A lone tryptophan closes the target chain, beside a largely helical binding site rich in hydrophobic side chains. Our target is guanosine-3',5'-bis(diphosphate) 3'-pyrophosphohydrolase from Enterobacteriaceae, or rather the portion shown here.

Target sequence: MYLFESLNQLIQNYLPEDQIKRLQQAYLVARDAHEGQTRSSGEPYITHPVAVACILAEMKLDYETLMAALLHDVIEDTPATYQDMEQLFGKALQSW

We start from a minibinder of 64 residues that meets it with two helices: SRELRIMAKILISALFVQNALDRLINAMKAGDEEATRRNFRRFMRRLRELIRIAEELMEVEANQ

The predicted pose of the binder on its target:
């Protein structure tokens, strides 16, 4: 409800519901991955990728770009296989 | 204006990100491990650039 709701209000009018649900799942993954991390300003780290995603959503950028923005700090290493990317992006790869 | 120029940079950068992602997916589907690593590095480089430009826009808007 907190940070994701800001993004949700921006995407409801131009993304289909299945993509919105996948973005919410990515938000939860990113939130959990950043649990306990704070920005230098003291706020939870998850606020950063969500703020970036909101800027991109205001410009109506595609679903894949929003997904990448939400997860960009979760991606640590070069993925070795399609399975690694599928786990990180979930069902986003199925629509490509 | 400066905002419009930054917004144009975001749109252009997003095209590079999408292209890099398409290349990465194709390399993964082909099972080409070397091409996958190469295209993942390119994708991450393009993505990080897009993020920096979006942060620039956030700074400009915060100073308004």
């Amino acid at each position: 409800m907190y940070l994701f709701e800001s993004l949700n209000q921006l995407i409801q009018n131009y993304l289909p519901e299945d993509q919105i649900k996948r973005l919410q799942q990515a938000y939860l993954v990113a939130r959990d991955a950043h649990e306990g991390q704070t920005r230098s300003s003291g706020e939870p780290y998850i606020t950063h990728p969500v703020a970036v995603a909101c800027i991109l959503a205001e410009m109506k950028l595609d679903y894949e770009t929003l997904m990448a923005a939400l997860l960009h700090d979760v991606i640590e290493d070069t993925p070795a296989t399609y399975q690694d990317m599928e786990q990180l992006f979930g069902k986003a790869l199925q629509s490509w | 204006s400066r905002e419009l120029r930054i917004m144009a940079k975001i749109l252009i950068s997003a095209l590079f990100v999408q292209n890099a992602l398409d290349r990465l997916i194709n390399a993964m589907k082909a099972g080409d491990e070397e091409a996958t690593r190469r295209n993942f590095r390119r994708f991450m480089r393009r993505l990080r650039e897009l993020i920096r430009i979006a942060e620039e826009l956030m700074e400009v808007e915060a100073n308004q």

All structures here are computed, and whether binding rises or falls is a prediction that no measurement has confirmed. Each variant mutates the working design, meaning the best binder so far.

## Variant 1

We begin on helix 2 with p.Leu47Val and p.Glu61Phe. Leu47 rests against the target's Ala68 and His72, while Glu61 grazes its Ile55. Bearing these substitutions, the binder is predicted to bind less strongly, so we keep the starting design. No reliable pose emerges. Valine may fall short of leucine's reach, but either mutation could be responsible.

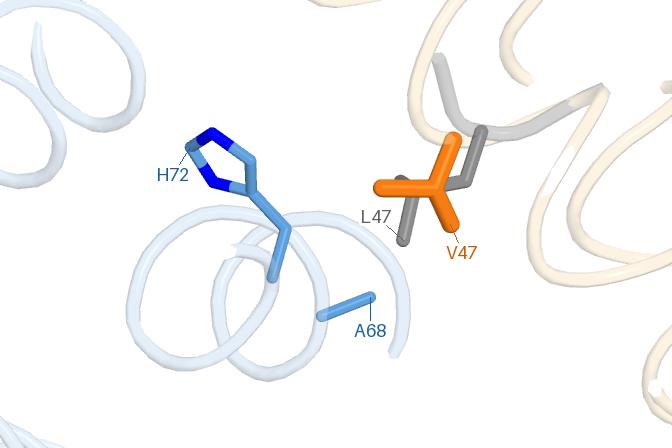
Here p.Leu47Val is overlaid on the earlier pose, with the old side chain gray, the new one orange, and target residues Ala68 and His72 blue. Throughout, dashed lines are the polar contacts of just the one model drawn; the text counts only contacts that most of the models share.

## Variant 2

On helix 1, p.Ile10Trp replaces a residue lying against the target's Met59. Compared with the working design, its predicted binding is worse, and we leave it behind. The complex cannot be modelled confidently; perhaps the bulky indole does not fit where isoleucine does.

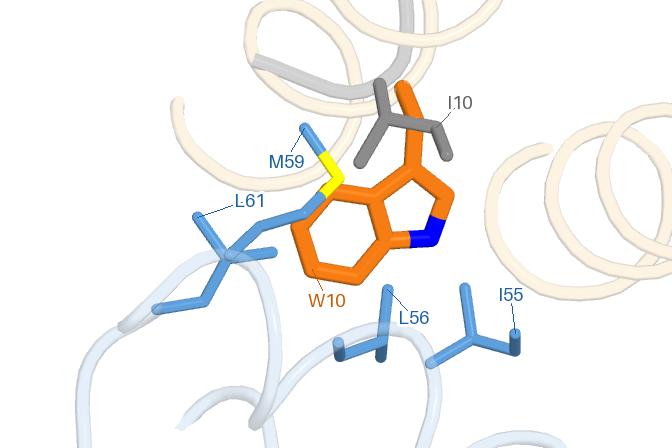
We see p.Ile10Trp on the earlier pose, with target Ile55, Leu56, Met59 and Leu61.

## Variant 3

Next, p.Ala54Gln enlarges a helix 2 residue that just brushes the target's Val52, Ile55 and Leu56. The mutation is a large predicted loss for binding, so alanine stays. Without a dependable pose, we can only infer that this hydrophobic spot has little room for a long, polar side chain.

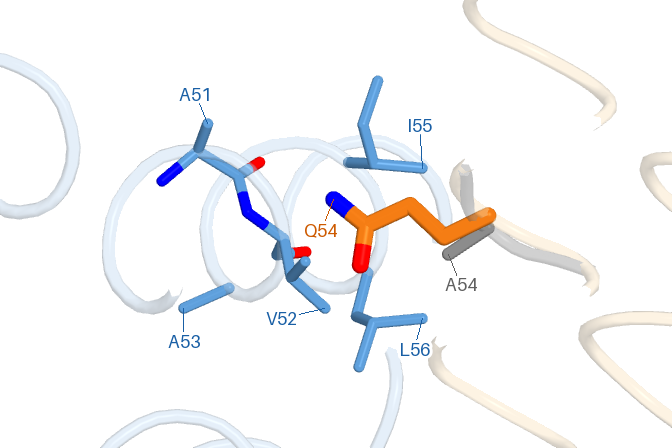
The earlier pose frames p.Ala54Gln among target Val52, Ile55 and Leu56.

## Variant 4

Now p.Gln18Asp comes with p.Asn26Arg, both on helix 1. Gln18 skims the target's Asp62 and Thr65; Asn26 has no lasting partner. When the pair is introduced, the computed complex is far weaker, and we keep neither. Its geometry is uncertain. Aspartate might be repelled by the target's Asp62, though we cannot separate the two mutations.

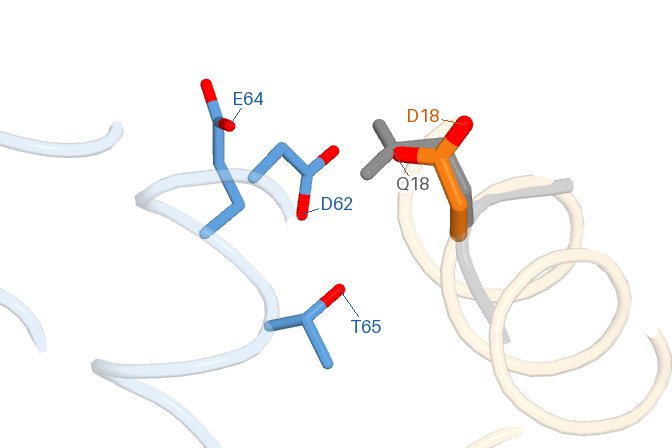
This overlay on the earlier pose shows p.Gln18Asp with target Asp62, Glu64 and Thr65.

## Variant 5

With p.Arg37Thr, we shorten a helix 2 residue that has no consistent contact with the target. Against the working design, it is predicted to win by a wide margin, and we carry it forward.

Thr37 meets the target's Pro79 and hydrogen-bonds to the backbone of its Ala80. The binder shifts: its Gln18, Leu21 and Phe43 pick up target Leu61, Asp62 and Ala68, respectively, while its Met7 and Leu11 leave target Met59, and its Leu47 leaves target His72. A compact, hydroxyl-bearing side chain plausibly lets the helix settle against the target's loop.

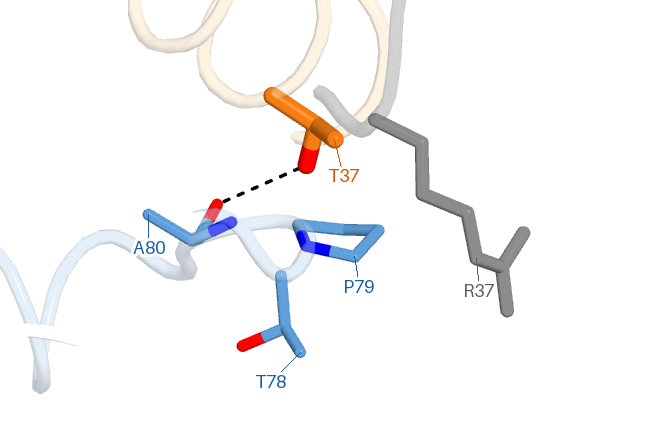
Here is p.Arg37Thr beside target Thr78, Pro79 and Ala80.

## Variant 6

Back on helix 1, p.Gln18Met changes the glutamine that now leans on the target's Leu61. For this variant, predicted binding deteriorates sharply, so glutamine stays. No trustworthy pose results. Methionine is similar in size, which suggests that the polar amide matters.

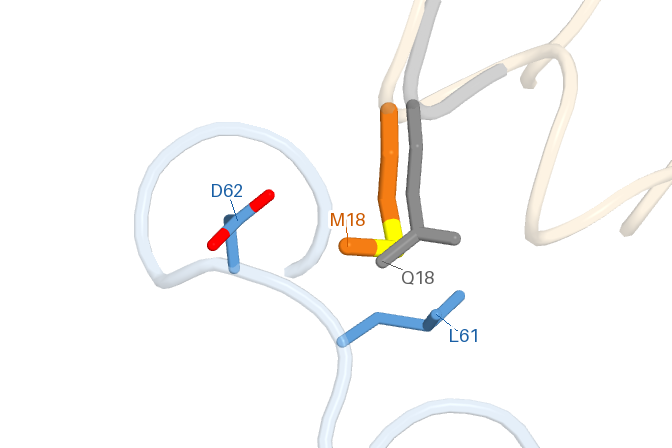
We place p.Gln18Met on the earlier pose, near target Leu61 and Asp62.

## Variant 7

Further along helix 1, p.Lys29Arg alters a lysine lying against that terminal tryptophan, the target's Trp96. With this substitution, the binder is expected to bind less strongly, and we set it aside. Arginine keeps both the charge and the tryptophan contact, so the contacts leave the decline unexplained.

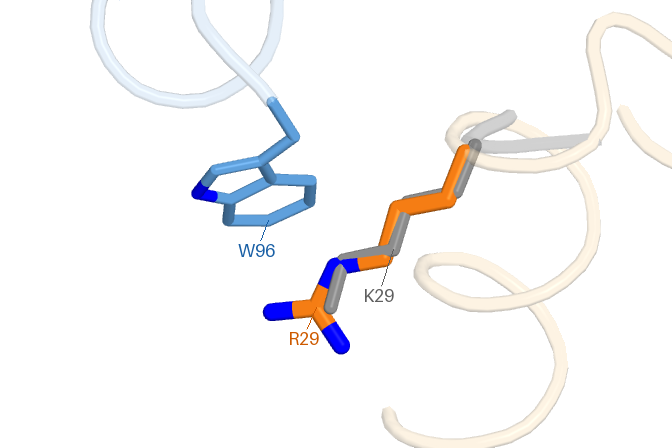
This view shows p.Lys29Arg with target Trp96.

## Variant 8

On helix 2, p.Ile51Thr changes a residue nestled among the target's Val52, Ala69 and His72. Set against the working design, its computed binding is far worse, and we retain isoleucine. There is no convincing pose, but a smaller, polar side chain would presumably fill this mostly nonpolar hollow poorly.

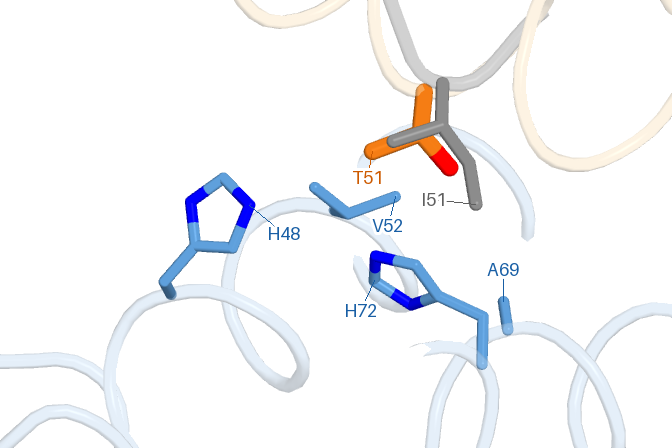
Overlaid on the earlier pose, p.Ile51Thr appears with target His48, Val52, Ala69 and His72.

## Variant 9

The mutation p.Phe43Glu replaces a helix 2 ring that covers the target's Ala68. It is a heavy loss for predicted binding, and we discard it. The binder's placement is unclear. Glutamate probably sacrifices hydrophobic packing and may bring a like charge near the target's Glu64.

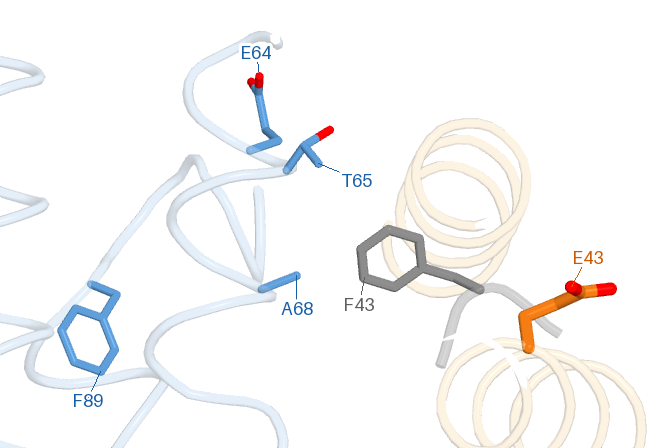
We see p.Phe43Glu with target Glu64, Thr65, Ala68 and Phe89.

## Variant 10

Now take p.Asp22Val, at a helix 1 position with no stable target contact. When it is introduced, the modelled complex is tighter, and this becomes the working design. Val22 only grazes the target's Trp96, but the binder's Leu21 now packs against that tryptophan and its Lys29 hydrogen-bonds to the tryptophan's backbone. Trading a charge for a small hydrophobic group may make the neighborhood more welcoming to the ring.

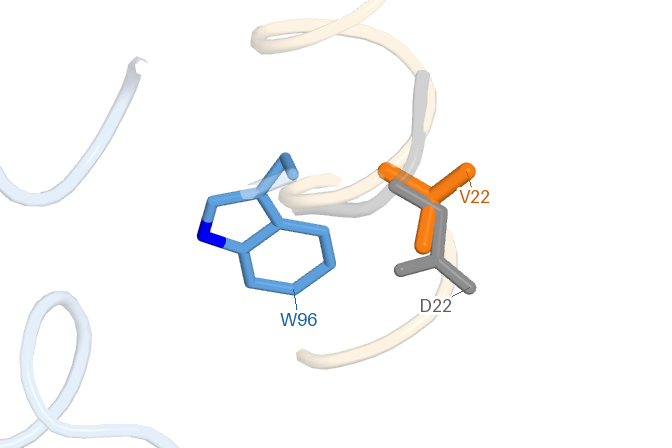
Here p.Asp22Val appears beside target Trp96.

## Variant 11

This variant combines p.Lys29Arg on helix 1 with p.Glu61Arg on helix 2. Lys29 touches the target's Trp96 and bonds to its backbone; Glu61 has no regular partner. Against the working design, the pair is predicted to win on binding, and both go forward.

Arg29 now lies against the target's Tyr82, and Arg61 forms a salt bridge with its Glu58. The pose shifts: binder Met7 and Leu11 regain target Met59, and binder Gln18 hydrogen-bonds to target Asp62. Meanwhile, binder Leu21 releases target Asp62 and Trp96, and binder Leu24 releases target Met85. The charge reversal is a tempting explanation, since p.Lys29Arg alone fares worse, but that comparison predates Val22 and p.Glu61Arg is not isolated.

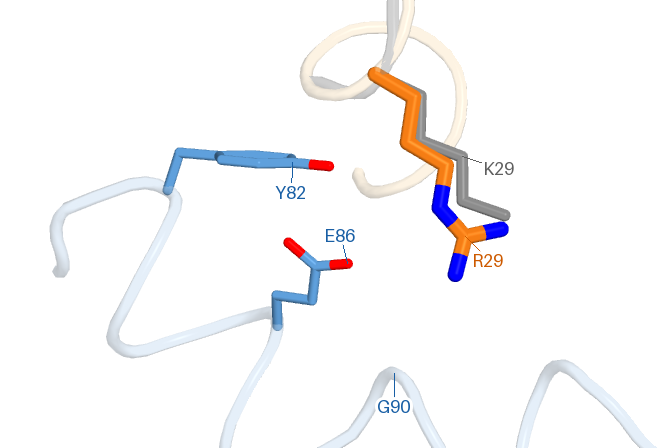
With the old binder laid onto the new pose, p.Lys29Arg appears with target Tyr82, Glu86 and Gly90.

## Variant 12

We revisit p.Gln18Met, now that this helix 1 glutamine both touches and hydrogen-bonds to the target's Asp62. For this variant, binding is expected to deteriorate greatly, so we keep glutamine. No pose is reliable, but methionine cannot donate that hydrogen bond, again suggesting a preference for the amide.

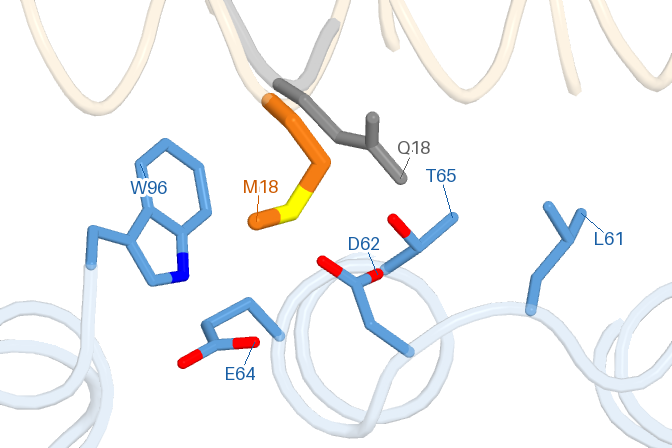
On the earlier pose, p.Gln18Met is drawn with target Leu61, Asp62, Glu64, Thr65 and Trp96.

## Variant 13

Late in helix 2, p.Met58Leu changes a residue spanning the target's Ala51, Val52 and Ile55. Bearing leucine, the binder has about the same predicted strength, and the working design stands. Leu58 keeps target Ala51 and Ile55 but misses Val52, and binder Ile25 loses target Met85. Either hydrophobic side chain seems adequate here.

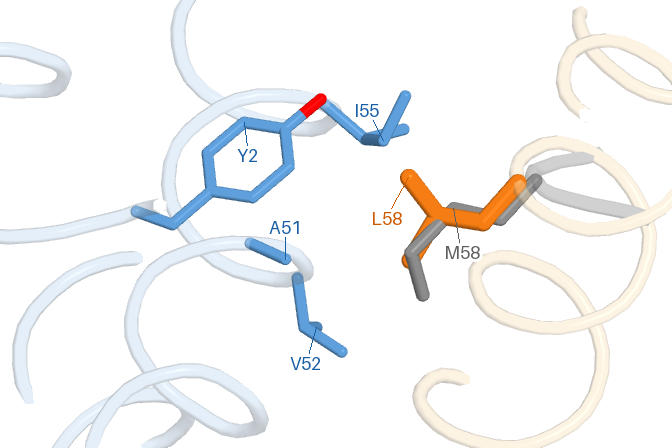
This is p.Met58Leu with target Tyr2, Ala51, Val52 and Ile55.

## Variant 14

Early in helix 1, p.Leu4Glu replaces a leucine with no persistent target contact. Weighed against the working design, its computed binding is roughly equivalent, and we do not adopt it. Glu4 finds no partner either, which probably explains the tolerance, although binder Ile25 and Arg29 lose target Met85 and Tyr82.

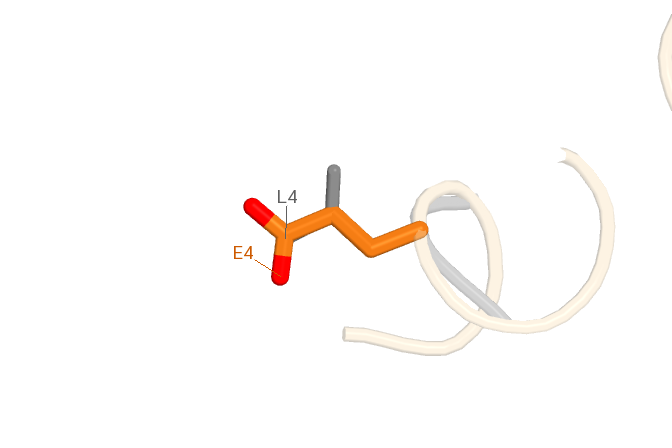
We see p.Leu4Glu, with no target residue near enough to draw.

## Variant 15

On helix 2, p.Glu55Ser shortens a glutamate that rests on the target's His48 and hydrogen-bonds to it. This is a major predicted loss, so glutamate stays. Ser55 holds no steady contact, the pose moves, and binder Leu21, Ile25 and Arg29 lose target Phe89, Met85 and Tyr82, respectively. Serine is apparently too short to reach the histidine.

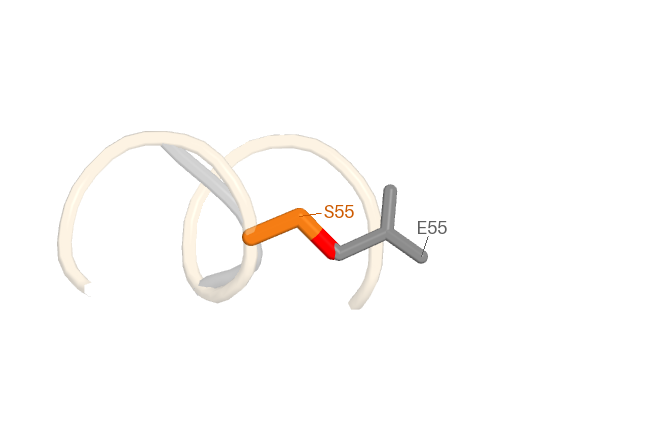
Here p.Glu55Ser is shown with the old binder on the new pose and no target residue close enough to draw.

## Variant 16

Next come p.Ile25Val on helix 1 and p.Arg42Glu on helix 2. Ile25 contacts the target's Met85 and Leu93, while Arg42 has no settled partner. Against the working design, the pair likely ties on predicted binding, and neither is kept.

Val25 retains only target Leu93. Binder Arg29 trades target Tyr82 for hydrogen bonds to the backbone of target Leu93 and Gln94, while binder Leu21 and Phe40 lose target Phe89 and Ile75. The gains and losses may cancel.

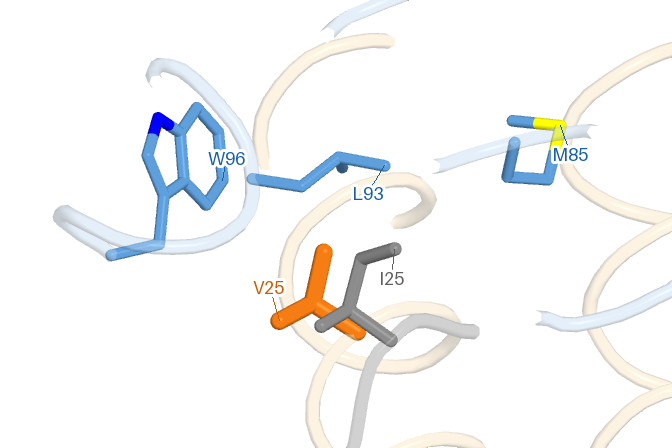
This view shows p.Ile25Val with target Met85, Leu93 and Trp96.

## Variant 17

With p.Glu55Phe, an aromatic ring replaces the helix 2 glutamate bonded to the target's His48. For this variant, computed binding deteriorates severely, and we drop it. No credible pose emerges. Since neither serine nor phenylalanine substitutes, the position seems to need both reach and a hydrogen-bonding tip.

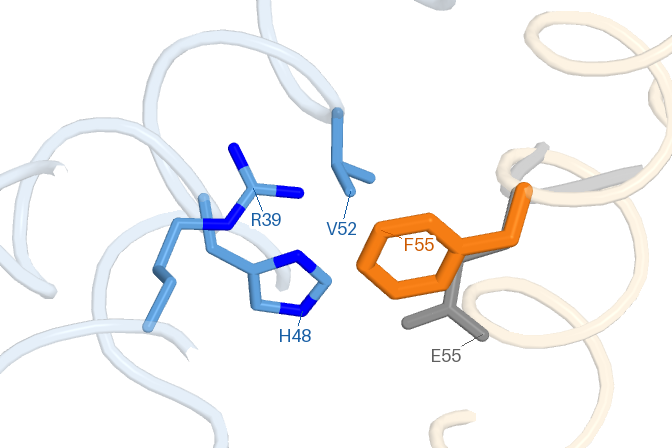
Laid onto the earlier pose, p.Glu55Phe appears with target Arg39, His48 and Val52.

## What the predictions favor

Our best design is variant 11, carrying p.Asp22Val, p.Lys29Arg, p.Arg37Thr and p.Glu61Arg, and predicted to bind far better than the start.

Its sequence: SRELRIMAKILISALFVQNALVRLINAMRAGDEEATTRNFRRFMRRLRELIRIAEELMEVRANQ

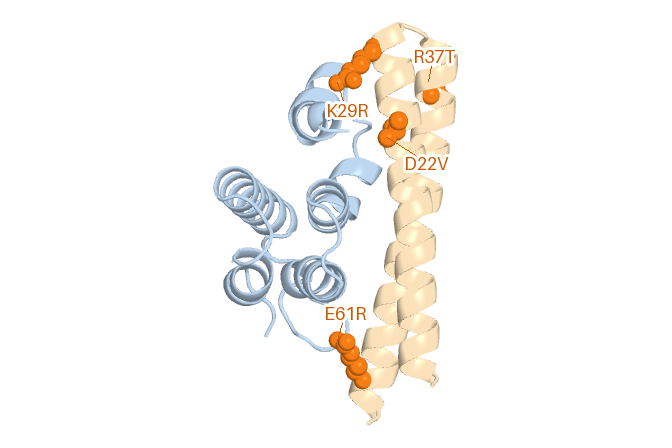
The whole final complex shows the target pale blue, the binder pale orange, and side chains that differ from the start as orange spheres.

The predictions favor a broad hydrophobic face. On binder helix 1, Met7, Ile10, Leu11 and Ala14 cover the target's Met59 and Leu61, while Leu21, Val22, Ile25 and Met28 meet its stretch from Tyr82 to Trp96. On binder helix 2, Phe40, Met44, Leu47, Leu50, Ile51 and Met58 continue that face. Position 58 also accepts leucine, whereas Phe43 and the small Ala54 are worth keeping.

They also favor well-placed polar groups: binder Gln18 for target Asp62, binder Glu55 for target His48, and binder Arg48 and Arg61 for target Glu76 and Glu58. Threonine is preferred to arginine at binder position 37, although its loop contacts are not evident in the final model, and arginine at 29 is supported only alongside Val22 and Arg61.

On this computed evidence, we should avoid great bulk at binder position 10, polar replacements at 43, 51 and 54, and any mutation that gives up the hydrogen bonds at 18 and 55.